A lysine projecting from a helix marked the middle of this site, offering a binder both a hydrocarbon stem to lean on and a positive tip to pair with. It belonged to the target, a RelE/ParE family toxin from a type II toxin-antitoxin system.

Target sequence: MNWNIEYSKRANDFIEEHGIRERVRESIKNFILKITGLNINIDVKKLKGEWAGYYRIRKGKIRIILNPSIESKSIFVDVVDFRGNVYK

Starting minibinder, 68 residues: QPYPPNGERETAYIFDTRAEANALLKEKGFPPPKTEAPVRLKNKNGPVYAEYDPKQKKWVVFFKEAPQ

Backbone model:
Amino acid sequence: MNWNIEYSKRANDFIEEHGIRERVRESIKNFILKITGLNINIDVKKLKGEWAGYYRIRKGKIRIILNPSIESKSIFVDVVDFRGNVYK
Amino acid sequence: QPYPPNGERETAYIFDTRAEANALLKEKGFPPPKTEAPVRLKNKNGPVYAEYDPKQKKWVVFFKEAPQ
């Protein structure tokens, strides 16, 4: 299977600044596997309100905010940062 | 919707078999890797990152997309 991944400028800039591309790719891959039916244990939360349709993924100190579409097999990665930020 | 300017676009390919991953790499103009070790390759079609995930038993290929 294949999925299209688009990164916002701020998410991509953070990834490049901290050299975490491979860790982010691993988290996205595991998210894809989970939402496509595998029983994978990942720290994921569906967001509400203005973030409706978005999910927060945590792995170690890394936090990812993304918007998936199963219909189009696409993911928009809006935020990548380190834990300690408050979004809600 | 157009993709973000200066943002990165990539495609995640997830396969059950090495043969599928090698076929994709050949289609993209790369020689097929002979090992499960992570590889980073680049040609005129762009960079690729490929590895085996032993936990999920998946071959994973990330390929950076560019407009055609």

Every structure and every effect on binding described here was computed rather than measured.

The starting interface had two parts. The binder's first strand paired with the target's N-terminal strand, with backbone hydrogen bonds running from binder Glu8, Glu10, Ala12 and Ile14 to target Tyr7, Ile5, Trp3 and Met1, respectively. Side chains from the binder's sheet also met the target helix carrying that lysine, Lys29, which had charged Glu22, Arg25 and Glu26 on one side of it and hydrophobic Ile32 and Leu33 on the other. Each trial was compared with the parent sequence, meaning the best design up to that point.

Trial 1 made the loop mutation Gln56Met, and the modelled interaction stayed about as strong as before. The glutamine had rested against target Leu33 and Ile40. Methionine kept those neighbours and also reached target Leu38, but wider coverage of this hydrophobic patch brought no predicted benefit, and the mutation was not kept.

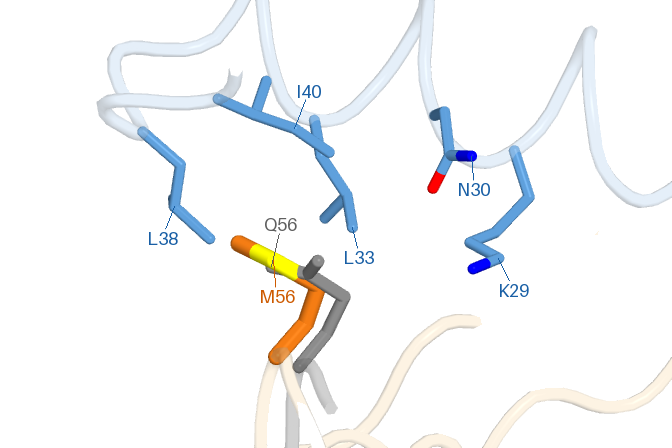
Gln56Met near target Leu33, Leu38 and Ile40, with the old side chain in gray, the new one in orange and target residues in blue. Each close-up shows one of several predicted models, with close polar atoms joined by dashes; a bond that most other predictions lack is treated as absent in the text.

Trial 2 placed Gln56Asn at the same position, and the modelled interaction got stronger. Asparagine, which carries the same amide on a side chain one carbon shorter, still touched target Leu33 but no longer reached Ile40. The contacts did not explain the gain, although asparagine often suits tight turns and may have fitted this loop better. This variant became the parent sequence.

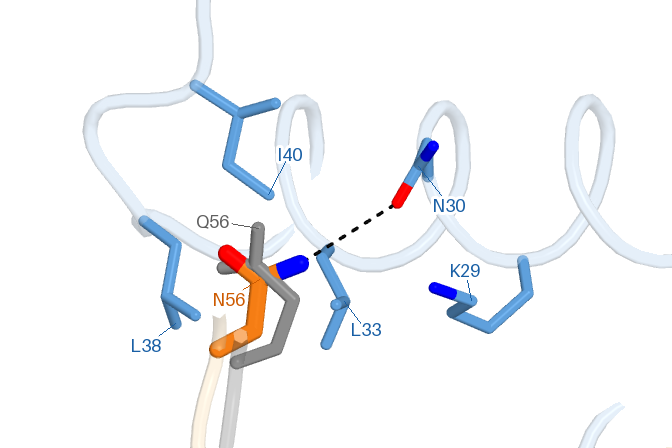
Gln56Asn beside target Lys29, Asn30, Leu33, Leu38 and Ile40.

In trial 3, Ala12Met in the first strand weakened the modelled interaction. The backbone hydrogen bond to target Trp3 survived, and the longer side chain reached target Ile5, Ile28, Lys29 and Ile32. However, binder Ile14 lost contact with target Ile32, and binder Phe62 with target Ile5. Methionine probably competed for space that its neighbours already used well, and alanine was retained.

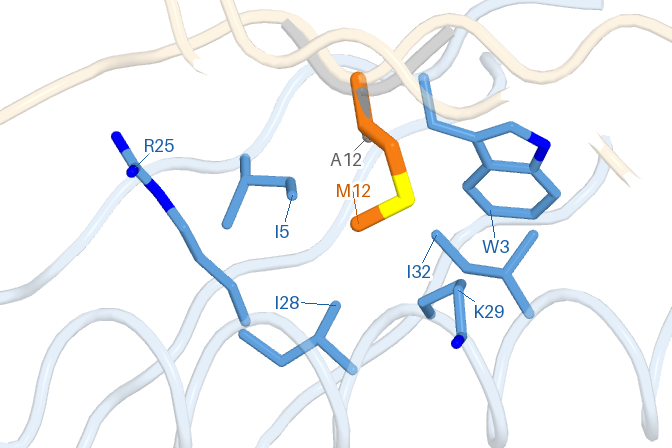
Ala12Met among target Trp3, Ile5, Ile28, Lys29 and Ile32.

With Ile14Met, further along that strand, trial 4 gave a far weaker modelled interaction. Isoleucine had nestled against target Met1, Ile32 and Leu33. Methionine preserved these contacts and the backbone bond and added target Lys29, while elsewhere binder Lys64 came close to the similarly charged target Arg21. That repulsion may have contributed, as may the exchange of a rigid, branched side chain for a flexible one.

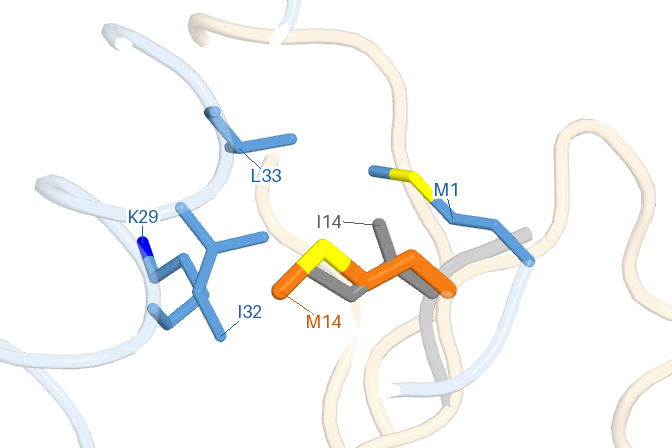
Ile14Met with target Met1, Lys29, Ile32 and Leu33.

Trial 5 tried Ile14Val, and the modelled interaction again became much weaker. Valine kept the branching, the backbone bond and the contact with target Met1, yet being one carbon smaller it fell short of target Ile32 and Leu33. Taken together, the two substitutions suggested that this position needed both the shape and the reach of isoleucine, which stayed in place.

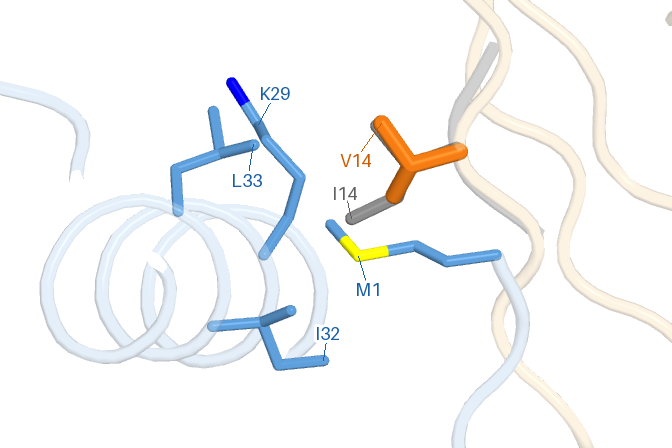
Ile14Val with target Met1, Lys29, Ile32 and Leu33.

Trial 6 combined Arg40Phe + Asp53Lys, in the second and third strands, and weakened the modelled interaction greatly. Binder Arg40 had formed a salt bridge with target Glu22, and binder Asp53 another with target Lys29. Phenylalanine merely lay against Glu22, and the new lysine found no lasting partner. Binder Tyr49 also left Glu22, although binder Thr11 and Phe62 gained contacts with target Asn2 and Lys29, respectively. Lost charge pairing was the likely cause, but the cost could not be divided between the mutations, and neither was kept.

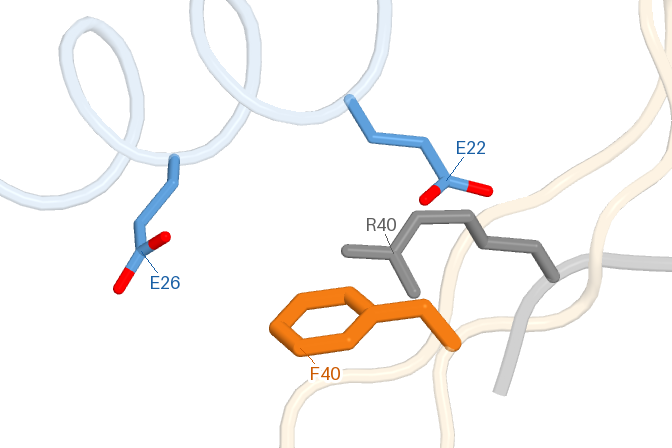
Arg40Phe near target Glu22 and Glu26, with the old binder superimposed on the new pose.

Glu10Asp, in the middle of the paired strand, left the modelled interaction far weaker in trial 7. Aspartate retained the backbone bond to target Ile5, the hydrogen bond to Tyr7 and even the salt bridge to Arg25. What disappeared was the snug contact alongside Arg25, while binder Phe62 picked up target Lys29. The visible change was small for so large a penalty, but glutamate's extra methylene may have allowed better packing and geometry. Glutamate remained.

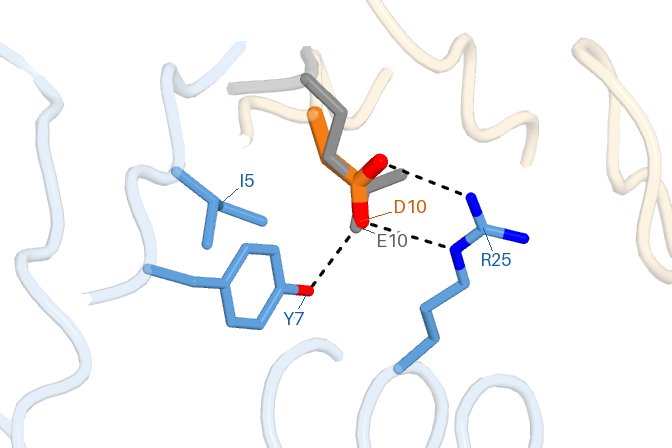
Glu10Asp next to target Ile5, Tyr7 and Arg25.

Trial 8 introduced Asp53Arg alone, and the modelled interaction weakened sharply. The salt bridge to target Lys29 was gone, and arginine only grazed target Glu26. Binder Tyr49 and Asn56 also lost touch with target Glu22 and Leu33, respectively. Both variants with a positive residue at position 53 had now fared badly, consistent with a preference for an acid opposite Lys29. The parent sequence was unchanged.

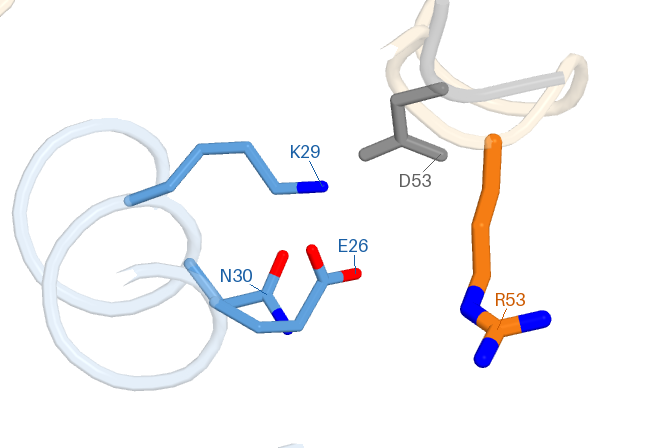
Asp53Arg near target Glu26, Lys29 and Asn30.

In trial 9, Glu51Tyr in the third strand strengthened the modelled interaction. The glutamate had made no consistent contact with the target, whereas tyrosine formed a hydrogen bond to target Glu26. Binder Ile14 also gained contact with target Lys29, though binder Asp53 now sat near the negative charge of Glu26. Replacing an acid with a neutral hydrogen bond donor plausibly suited this acidic spot on the helix. The mutation was carried forward.

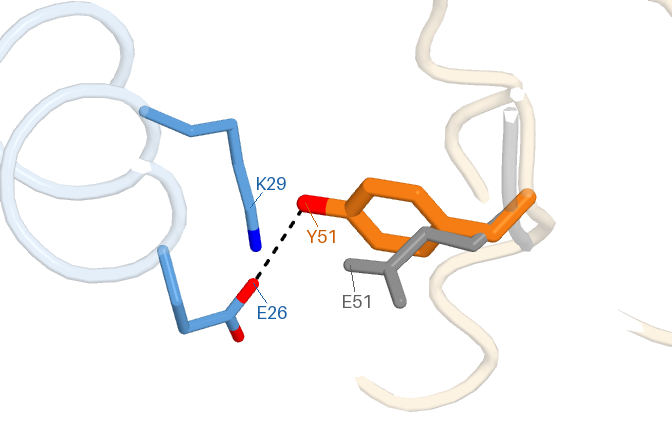
Glu51Tyr with target Glu26 and Lys29.

Trial 10 paired Pro33Leu + Pro47Thr, in a binder loop and the third strand, and the modelled interaction grew stronger. Neither position engaged the target steadily before or after, so the contacts offered no explanation. Proline restricts the backbone and lacks an amide hydrogen, and replacing it may have eased the binder's own fold. Both mutations entered the parent sequence, their separate effects unknown.

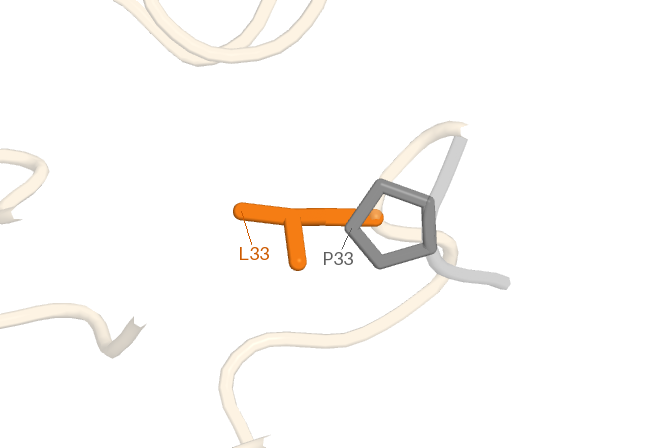
Pro33Leu in the binder, with no target residue near enough to be drawn.

Trial 11 returned to the first strand with Ala12Leu, which made no appreciable difference to the modelled interaction. Leucine kept the backbone bond to target Trp3 and touched Lys29, and binder Asn6 settled against target Lys9. Meanwhile binder Ile14 lost target Ile32, and binder Lys58 lost target Leu33. As with methionine, added bulk appeared to trade old contacts for new ones, and alanine stayed.

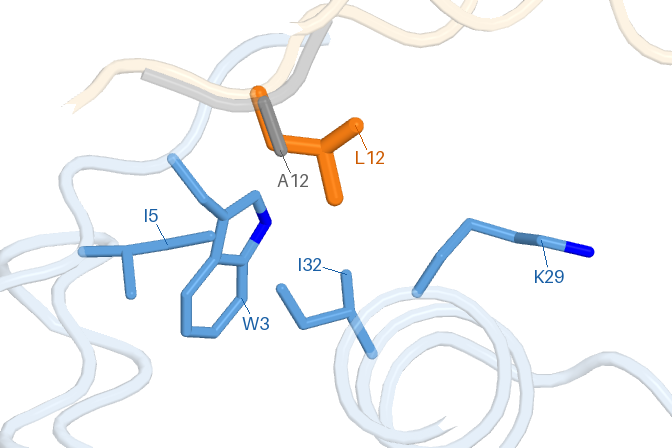
Ala12Leu among target Trp3, Ile5, Lys29 and Ile32.

After Glu8Tyr + Asn56Gln in trial 12, the strength of the modelled interaction was about the same. Tyrosine preserved the first strand's contacts with target Tyr7 and Asn12, reached Arg21 and hydrogen bonded to Arg25, while binder Glu10 lost its packing against target Ile5. In the loop, asparagine had by now been touching target Leu33 and Leu38, and glutamine added Ile40. Since this reversed an earlier favourable mutation, opposing effects may have cancelled, but the tyrosine was never tested alone. The pair was not adopted.

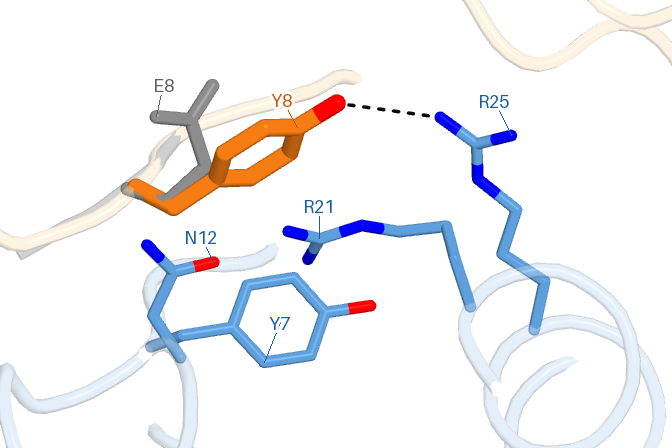
Glu8Tyr beside target Tyr7, Asn12, Arg21 and Arg25.

Thr11Ser, in trial 13, left the modelled interaction essentially unchanged. Both residues hydrogen bonded from the first strand to target Asn4, which suggested that threonine's extra methyl group contributed little. The parent sequence kept threonine.

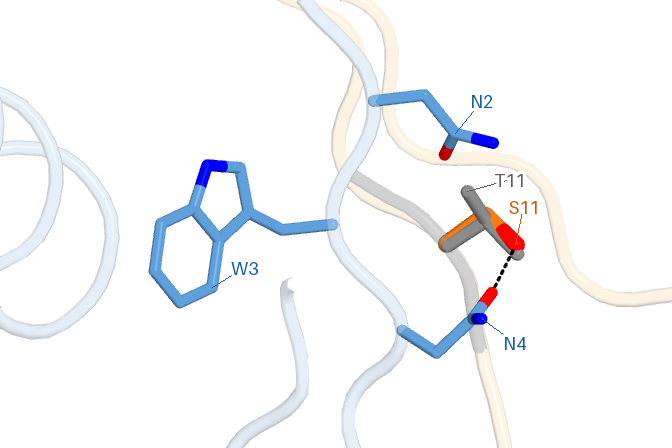
Thr11Ser alongside target Asn2, Trp3 and Asn4.

Trial 14 made Val60Asn in the fourth strand, and the modelled interaction held level. Asparagine lay against target Lys29 as valine had, and binder Tyr51 gained packing against target Glu26. The position seemed to tolerate a small polar residue as well as a hydrophobic one, perhaps because lysine has both characters. Valine was retained.

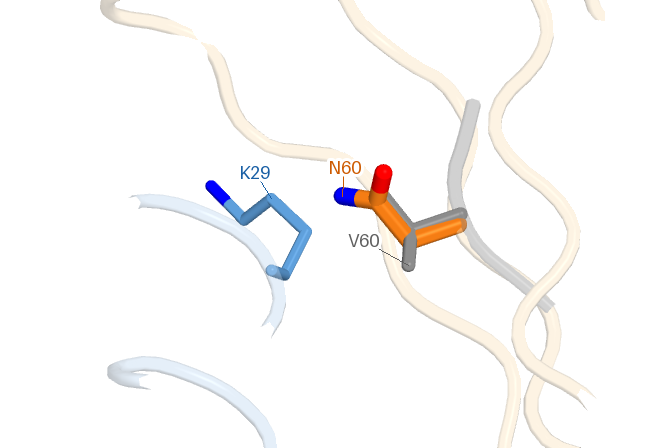
Val60Asn next to target Lys29.

With the loop mutation Asn6Asp in trial 15, the modelled interaction became neither clearly stronger nor weaker. Asparagine had only brushed target Lys9. Aspartate made firmer contact but formed no salt bridge, so the opposite charges apparently gained little from being neighbours. The mutation was set aside.

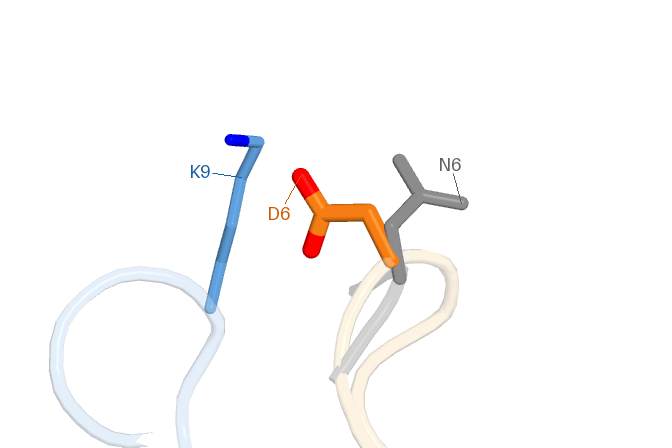
Asn6Asp next to target Lys9.

Trial 16 tested Pro4Ile in the same loop, with little effect on the modelled interaction. Proline had made glancing contact with target Ser8 and Phe76, and isoleucine made none that persisted. So light a touch was probably worth little, and the parent sequence stood.

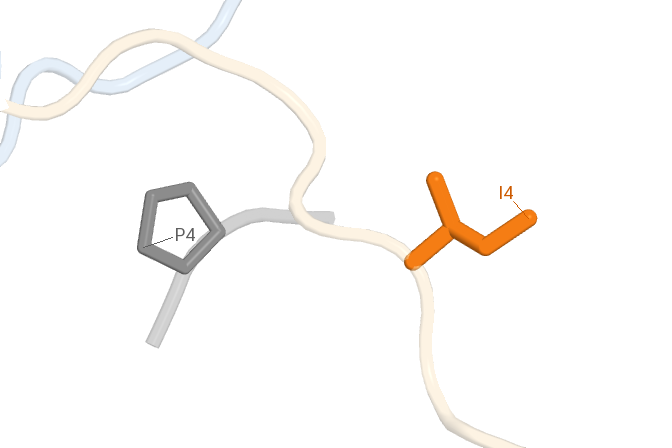
Pro4Ile, with the old binder superimposed on the new pose and no target residue near enough to be drawn.

The best design overall was the one from trial 10, carrying Pro33Leu + Pro47Thr + Glu51Tyr + Gln56Asn. Its modelled interaction was far stronger than that of the starting design, and its interface was predicted with confidence.

Final sequence: QPYPPNGERETAYIFDTRAEANALLKEKGFPPLKTEAPVRLKNKNGTVYAYYDPKNKKWVVFFKEAPQ

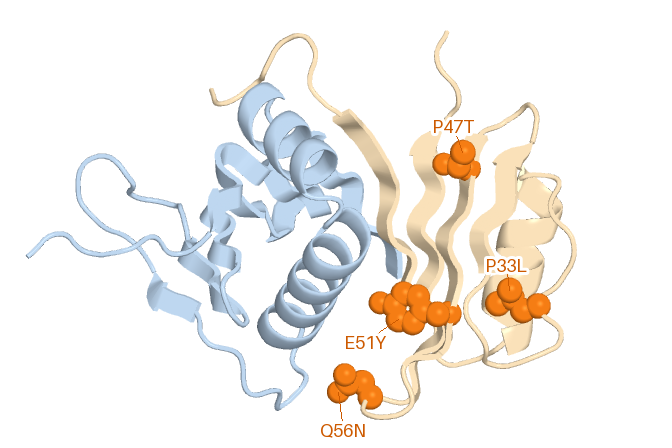
The whole final complex, with the target in pale blue, the binder in pale orange and the side chains that differ from the start as orange spheres.

Against this target, the predictions favoured a binder strand paired with the target's N-terminal strand and carrying closely fitted side chains. Binder position 10 did best with glutamate, long enough to lie along target Arg25, and position 14 with isoleucine, which spanned target Met1, Ile32 and Leu33. Between them, alanine was enough at position 12. Along the target helix, the favoured arrangement was complementary in charge and hydrogen bonding: binder Asp53 opposite Lys29, binder Tyr51 opposite Glu26 and, on less direct evidence, binder Arg40 opposite Glu22. Asparagine was preferred at binder position 56, as was the joint replacement of the prolines at 33 and 47, while positions 4, 6, 11 and 60 tolerated the substitutions tried.

The predictions argued against a positive charge at binder position 53, a shorter acid at 10, methionine at 12, and a smaller or more flexible residue at 14. Added hydrophobic contact did not by itself strengthen the modelled interaction, particularly where the new side chain displaced the contacts of its neighbours.